# A nanobody against a NifU-type domain

How does a binder grip a surface where oily side chains, charges and exposed backbone lie side by side? Burying nonpolar surface is favorable, but polar groups that lose their water need new partners. Our example is a nanobody against a NifU N-terminal domain-containing protein from the Patescibacteria group.

Target: MRGFYGEVILDHYRFPRNRGKIARADFHAEEENDFCGDMVEVSGIVKKGKIKEIKFRGKGCVISQAAASLLTCYAAKKSAAQIKKMGAEDMQKLLGINLSLTRLKCAELSLVTLKKALALKK

Starting nanobody: QVQLQESGGGLVQPGGSLRLSCTASESLSNFYYMGWYRQISGKERELVARIYLVFDLTDYSDSVKGRFTITRDNTKNTVYLQMNSLKRGDTAVYYCNAILSKGDQSESIWGQGTQVTVSS

Backbone model:
């Protein structure tokens, strides 16, 4: 595994930021990648239209879990509109690698989950 | 060939400050990440601070949070590490690092290192 992925990806996989779950969250969702069984759950608090706190839990491949960690770092202090503008290219840029179409689903899982959570926010 | 040139290391008393600079041989827009690692004598190289150049996202080790600040100047192709409230435990060789994407891998480019010594 060392040398296959860069230091950033391995760092976020081994030592995820913002791992956990927020009780009484303003937004919450989870998704599973039916193709490979990767799972990401996202929960958070919104204040004045911006994400004040965000956490994730999950399981799966190095790419999906590192992406979730990186995304939650980025998403702090962002608005739902800023998150809604993100796509697969932004996830590749966070990870610092270019991915095949198949591997892109792993990278996007956390983003899809966060977008779902923000769209369901009450 | 991309090269990183470091400067700003030196000898400083506890409580003092230093500013490290790392200048890339090309535009910062060609990198996804730049940052600083350090190697304390007898230990493995560890992350100090990283800036995600696409998103202005920063990442710090817990040992330097609140004391160190990473910034960038795109017009000079330079990333800075402002080190305040320095402690003896900050003594190390500090390395600049930049990361390029190569397919499913990231490729690291390293500077030569600059010594920071905190001593009274």
């Amino acid at each position: 595994m060392r040398g296959f992925y860069g230091e950033v990806i391995l760092d976020h996989y081994r030592f995820p930021r913002n791992r956990g779950k927020i009780a009484r969250a303003d937004f919450h969702a989870e998704e599973e990648n039916d193709f490979c069984g990767d799972m990401v759950e996202v929960s958070g608090i919104v204040k004045k239209g911006k994400i004040k706190e965000i956490k994730f839990r999950g399981k799966g491949c190095v790419i999906s879990q590192a992406a979730a960690s990186l995304l939650t770092c980025y998403a702090a202090k962002k608005s739902a509109a800023q998150i809604k503008k993100m796509g697969a290219e932004d996830m590749q840029k966070l990870l610092g690698i270019n991915l095949s179409l198949t591997r892109l689903k792993c990278a996007e899982l956390s983003l899809v989950t966060l977008k779902k959570a923000l769209a369901l926010k009450k | 060939q991309v090269q990183l040139q470091e400067s700003g290391g030196g000898l400083v008393q506890p409580g003092g400050s230093l500013r490290l600079s790392c200048t890339a041989s090309e535009s910062l827009s060609n990198f996804y990440y730049m940052g600083w690692y350090r190697q304390i004598s007898g230990k493995e190289r560890e992350l100090v601070a990283r800036i995600y150049l696409v998103f202005d996202l920063t990442d710090y080790s817990d040992s330097v949070k609140g004391r160190f600040t990473i910034t960038r100047d795109n017009t000079k192709n330079t990333v800075y590490l402002q080190m305040n409230s320095l402690k003896r435990g900050d003594t190390a060789v500090y390395y600049c690092n930049a990361i390029l994407s190569k397919g499913d891998q990231s490729e690291s480019i390293w500077g030569q290192g600059t010594q920071v010594t905190v001593s009274s």

All structures and binding effects here come from computation, not experiment. Numbering is sequential along each chain, not by an antibody scheme. Each mutant is built on, and compared with, the working design, meaning the best so far.

## CDR2 and the loops beside it

The first mutant changes Y to R at position 52 of the binder, in CDR2. The tyrosine hydrogen-bonds to target H12 and packs against target L70. The predicted loss is large, and no reliable bound structure emerges. A flexible, charged side chain is probably a poor substitute for a ring beside this leucine.

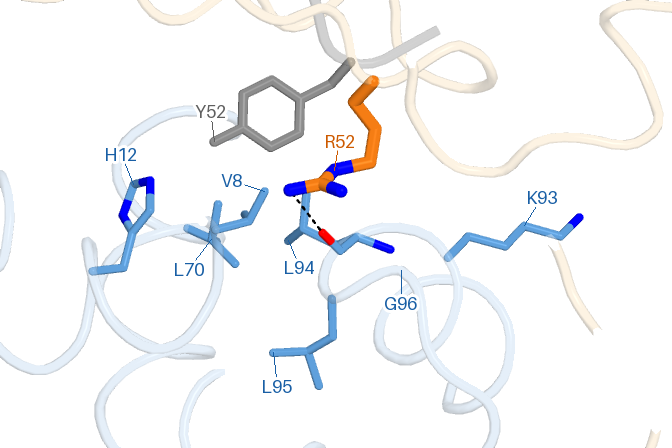
Y to R at position 52 near target V8, H12 and L70, with the old side chain gray, the new one orange and target residues blue. The close-ups each come from a single predicted structure, whose polar contacts are dashed; the text counts only contacts that most of the models share.

The next mutant combines V to Y at position 54 with S to I at position 101. The valine rests on target K93, and the serine, in CDR3, hydrogen-bonds to the backbone of target N98. The pair is predicted to be neutral and is not kept. The binder shifts, with Y54 both packing on and hydrogen-bonding to K93, while I101 only grazes target G96. Gains and losses may cancel.

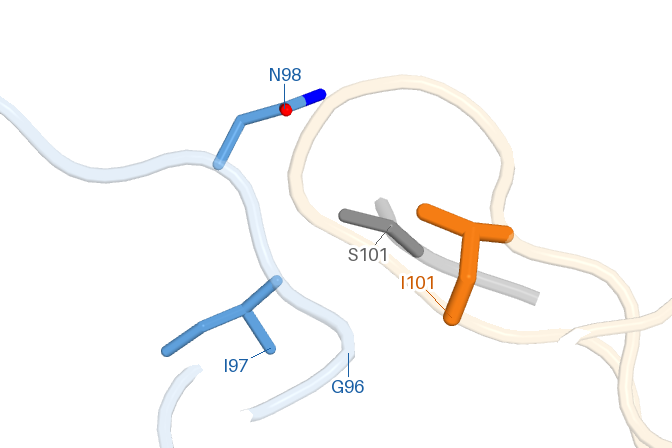
S to I at position 101, with target G96, I97 and N98.

In CDR1, Y32 lies against target K93 and G96. Changing Y to E at position 32 is predicted to be severely damaging, leaving no credible pose. Although glutamate could in principle pair with the lysine, it probably cannot replace the ring's flat packing surface.

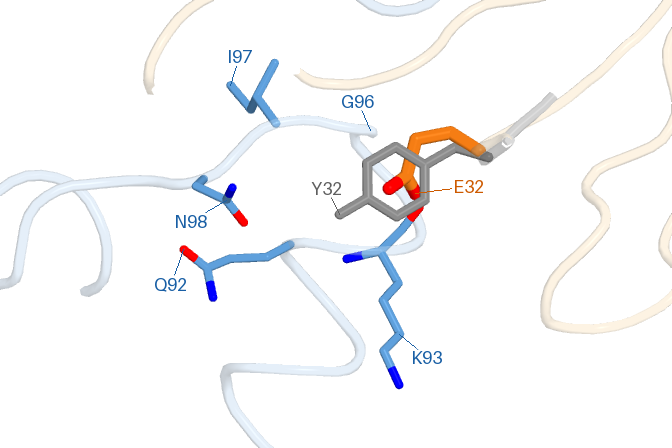
Y to E at position 32, overlaid on the earlier pose, with target K93 and G96.

Binder F55 sits among target Y74, D90, K93 and L94. With F to L at position 55, the mutant is predicted to bind about as well, and the working design stays. Leucine keeps only the Y74 and L94 contacts, suggesting that nonpolar contact here matters more than aromaticity.

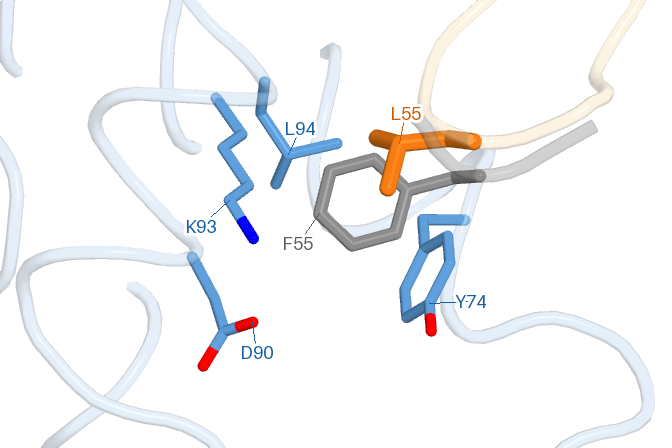
F to L at position 55, with target Y74, D90, K93 and L94.

## The target segment from L94 to N98

Binder S106, in CDR3, skims target G6, L95, G96 and I97. Changing S to G at position 106 is predicted to be tolerated, but is not adopted. Glycine just brushes G96, and polar contacts elsewhere rearrange. The serine apparently contributes little in this design.

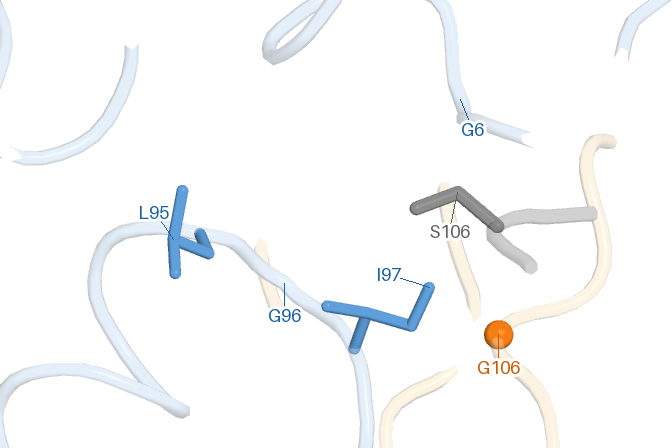
S to G at position 106, with target G6, L95, G96 and I97.

Another mutant pairs S to M at position 106 with Y to Q at position 33. Binder Y33 packs on target V8, L94, L95 and G96, and hydrogen-bonds to the backbone of the last three. This mutant is expected to be a weaker binder. M106 packs against target G96 and I97, but Q33 barely reaches V8. Losing the ring is a plausible cause, though the two changes cannot be separated.

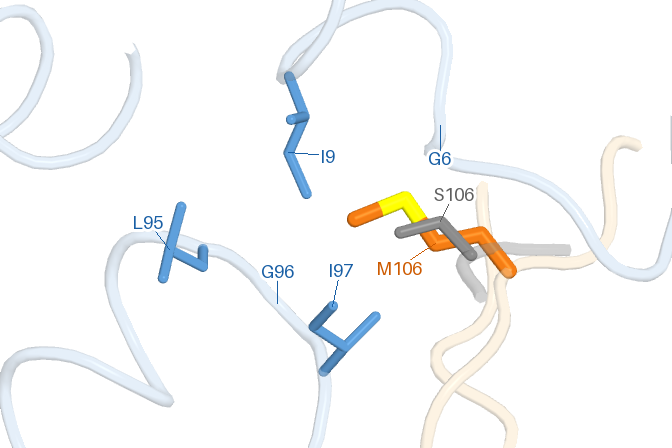
S to M at position 106, with target G6, L95, G96 and I97.

Y to R at position 33 replaces that same well-connected tyrosine on its own. The result is a large predicted loss, with no dependable pose. Arginine and glutamine can both donate hydrogen bonds, so ring shape and nonpolar packing are probably what both lack.

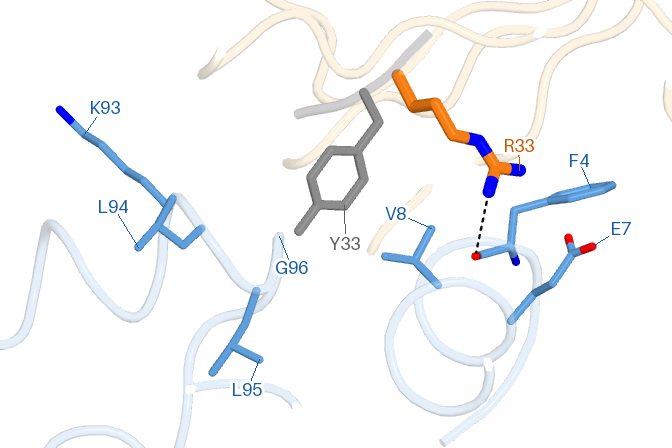
Y to R at position 33, with target V8, L94, L95 and G96.

## Around target Y74 and K93

Next come V to K at position 54 and F to I at position 55. The valine touches target K93, and the phenylalanine touches target Y74, D90, K93 and L94. The pair is predicted to be beneficial, and this mutant becomes the working design.

Both new residues keep their predecessors' partners. Elsewhere, binder Y32 gains a hydrogen bond to target N98, binder D56 a salt bridge to target K78, and binder D59 a hydrogen bond to target H12. Binder Y33 gives up its backbone bonds to target L94 and L95. The gain may reflect this resettling, and neither change can be credited alone.

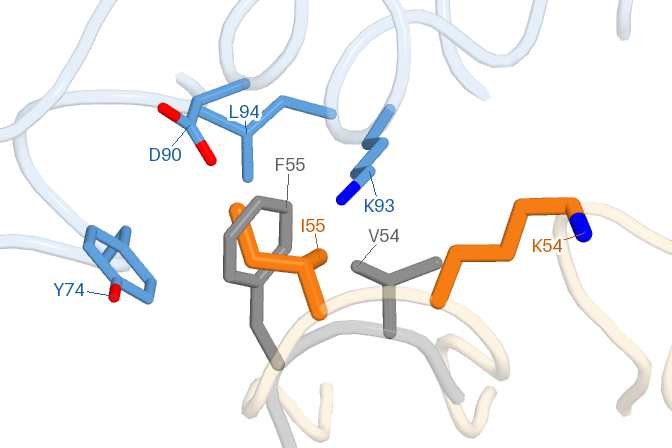
V to K at position 54 and F to I at position 55, with target Y74, D90, K93 and L94.

Binder Y32 now packs on target K93, G96 and I97, besides bonding to N98. With Y to I at position 32, the mutant is predicted to bind far worse. Isoleucine touches only G96, the pose moves, and binder K54 and I55 lose hold of target K93. Hydrophobicity alone seems insufficient here.

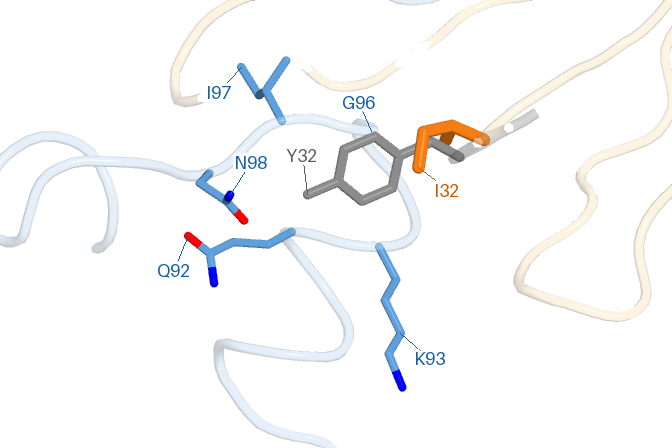
Y to I at position 32, with target K93, G96, I97 and N98.

Y to R at position 52 returns in this new background, where the tyrosine packs on target V8 and L70. It is again predicted to be strongly deleterious, and no convincing pose results. These nonpolar neighbors probably offer nothing to compensate for burying a charge.

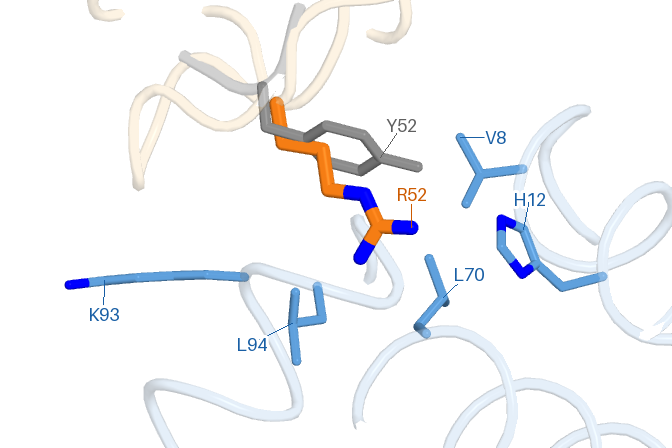
Y to R at position 52, overlaid on the earlier pose, with target V8 and L70.

Binder L57 rests on target C73 and Y74. Changing L to F at position 57 is predicted to be advantageous and is carried forward. Phenylalanine keeps both contacts and reaches target L94, which binder Y52 now touches too. The larger ring likely fills this hydrophobic patch better, even though binder R50 loses its salt bridge to target D11.

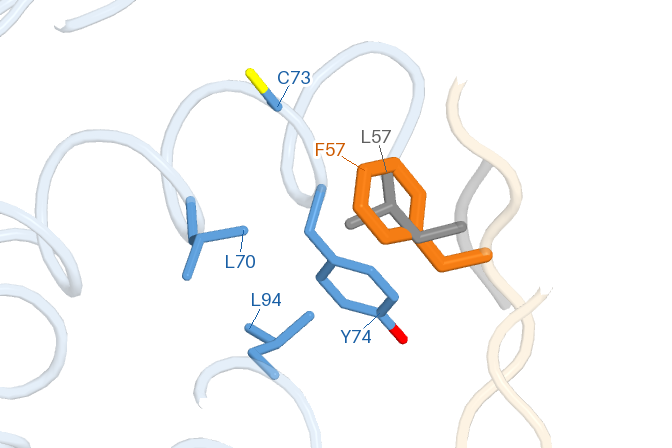
L to F at position 57, with target C73, Y74 and L94.

## The target loop and the CDR2 turn

Y to F at position 32 removes just the hydroxyl from the residue that packs on target K93, G96 and I97 and bonds to N98. The change is predicted to be neutral, so tyrosine stays. Phenylalanine packs against all four residues. Set beside the glutamate and isoleucine mutants, this suggests that the ring matters and the hydrogen bond is dispensable.

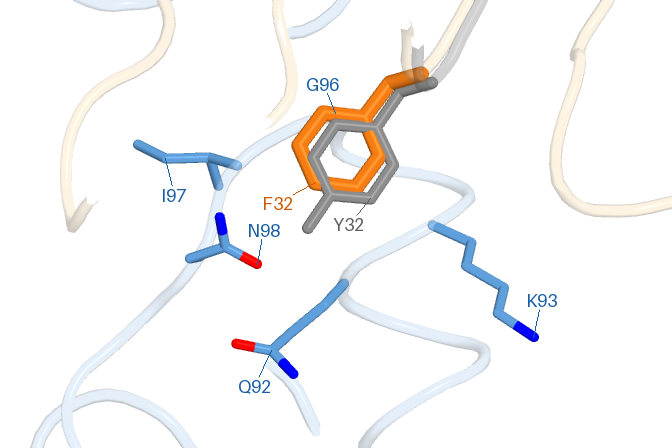
Y to F at position 32, with target K93, G96, I97 and N98.

The following mutant combines Y to F at position 32 with S to D at position 101, where the serine now only grazes target N98. Predicted binding is about unchanged, and neither change is kept. F32 packs on target K93, G96 and I97, while D101 hydrogen-bonds to N98. That bond may merely repay the cost of shedding water.

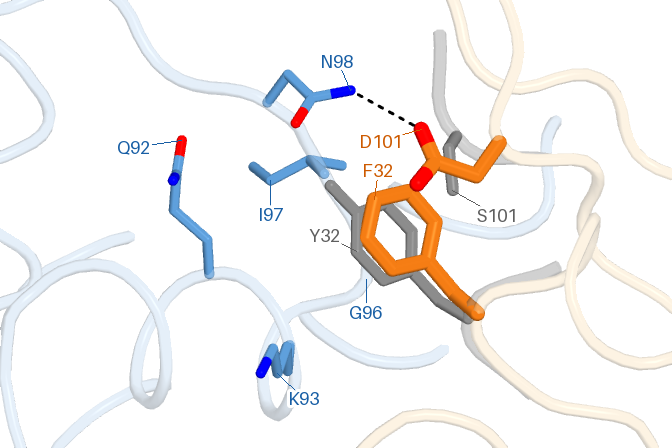
Y to F at position 32 and S to D at position 101, with target K93, G96, I97 and N98.

Binder D56 by now makes only glancing contact with target Y74 and K78. D to G at position 56 is predicted to be highly damaging. Glycine has no lasting target contact, and binder Y33 trades backbone partners, but this hardly explains so large an effect. Glycine may loosen the turn that presents binder I55 and F57.

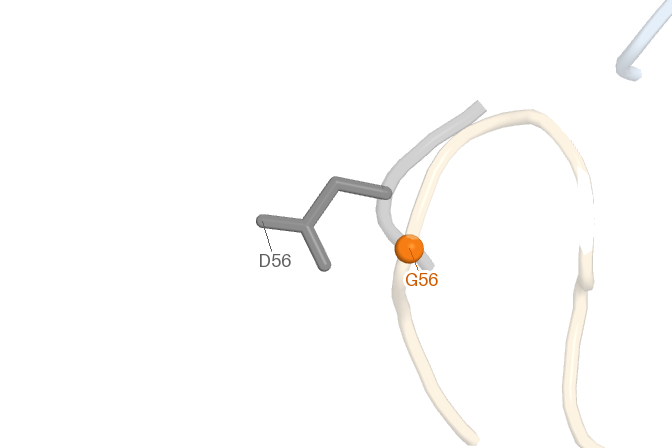
D to G at position 56, with no target residue close enough to be drawn.

## CDR3 and the target's N-terminus

Binder I99 lightly touches target G6 and G96. With I to R at position 99, the mutant is expected to be a stronger binder, and it becomes the working design. Arginine packs on G96 and hydrogen-bonds to the backbone of target G3, F4 and G96. Binder Y33 and N97 also gain bonds to target E7. Arginine probably suits this spot because its long side chain reaches backbone carbonyls that can accept its hydrogen bonds.

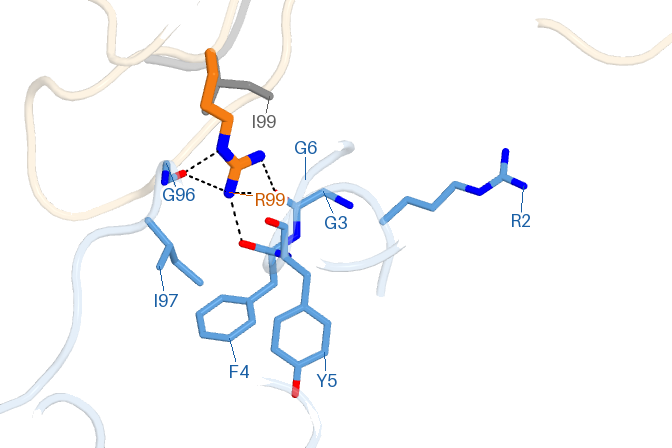
I to R at position 99, with target G3, F4, G6 and G96.

## What this target asks of a binder

The best design carries K54, I55, F57 and R99. It has a confidently modelled interface and is predicted to bind far better than the starting nanobody.

Final nanobody: QVQLQESGGGLVQPGGSLRLSCTASESLSNFYYMGWYRQISGKERELVARIYLKIDFTDYSDSVKGRFTITRDNTKNTVYLQMNSLKRGDTAVYYCNARLSKGDQSESIWGQGTQVTVSS

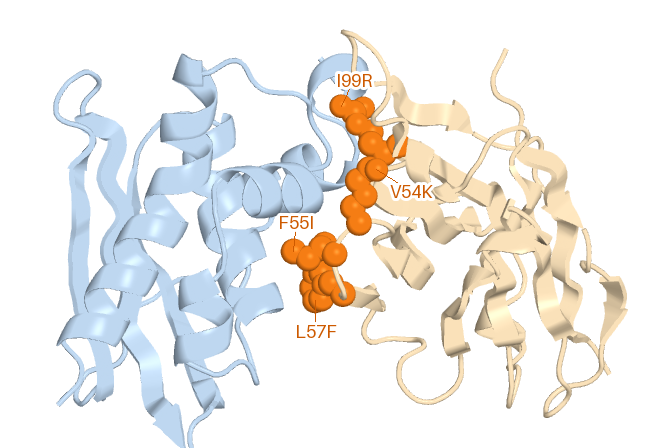
The final complex, with the target pale blue, the binder pale orange and side chains that differ from the start as orange spheres.

The predictions favor an aromatic ring, Y or F, at binder position 32 against target K93, G96 and I97, and retaining tyrosine at 33 and 52 near target V8 and L94. The patch around target Y74 and L94 suits a nonpolar residue at 55 and phenylalanine at 57, with K54 favored only as tested, alongside I55. Arginine at 99 supplies hydrogen bonds to the target backbone, while positions 101 and 106 appear more forgiving.

The predictions argue against replacing the rings at 32, 33 or 52 with the charged residues tried, against isoleucine at 32, and against glycine at 56, however slight that position's contacts look.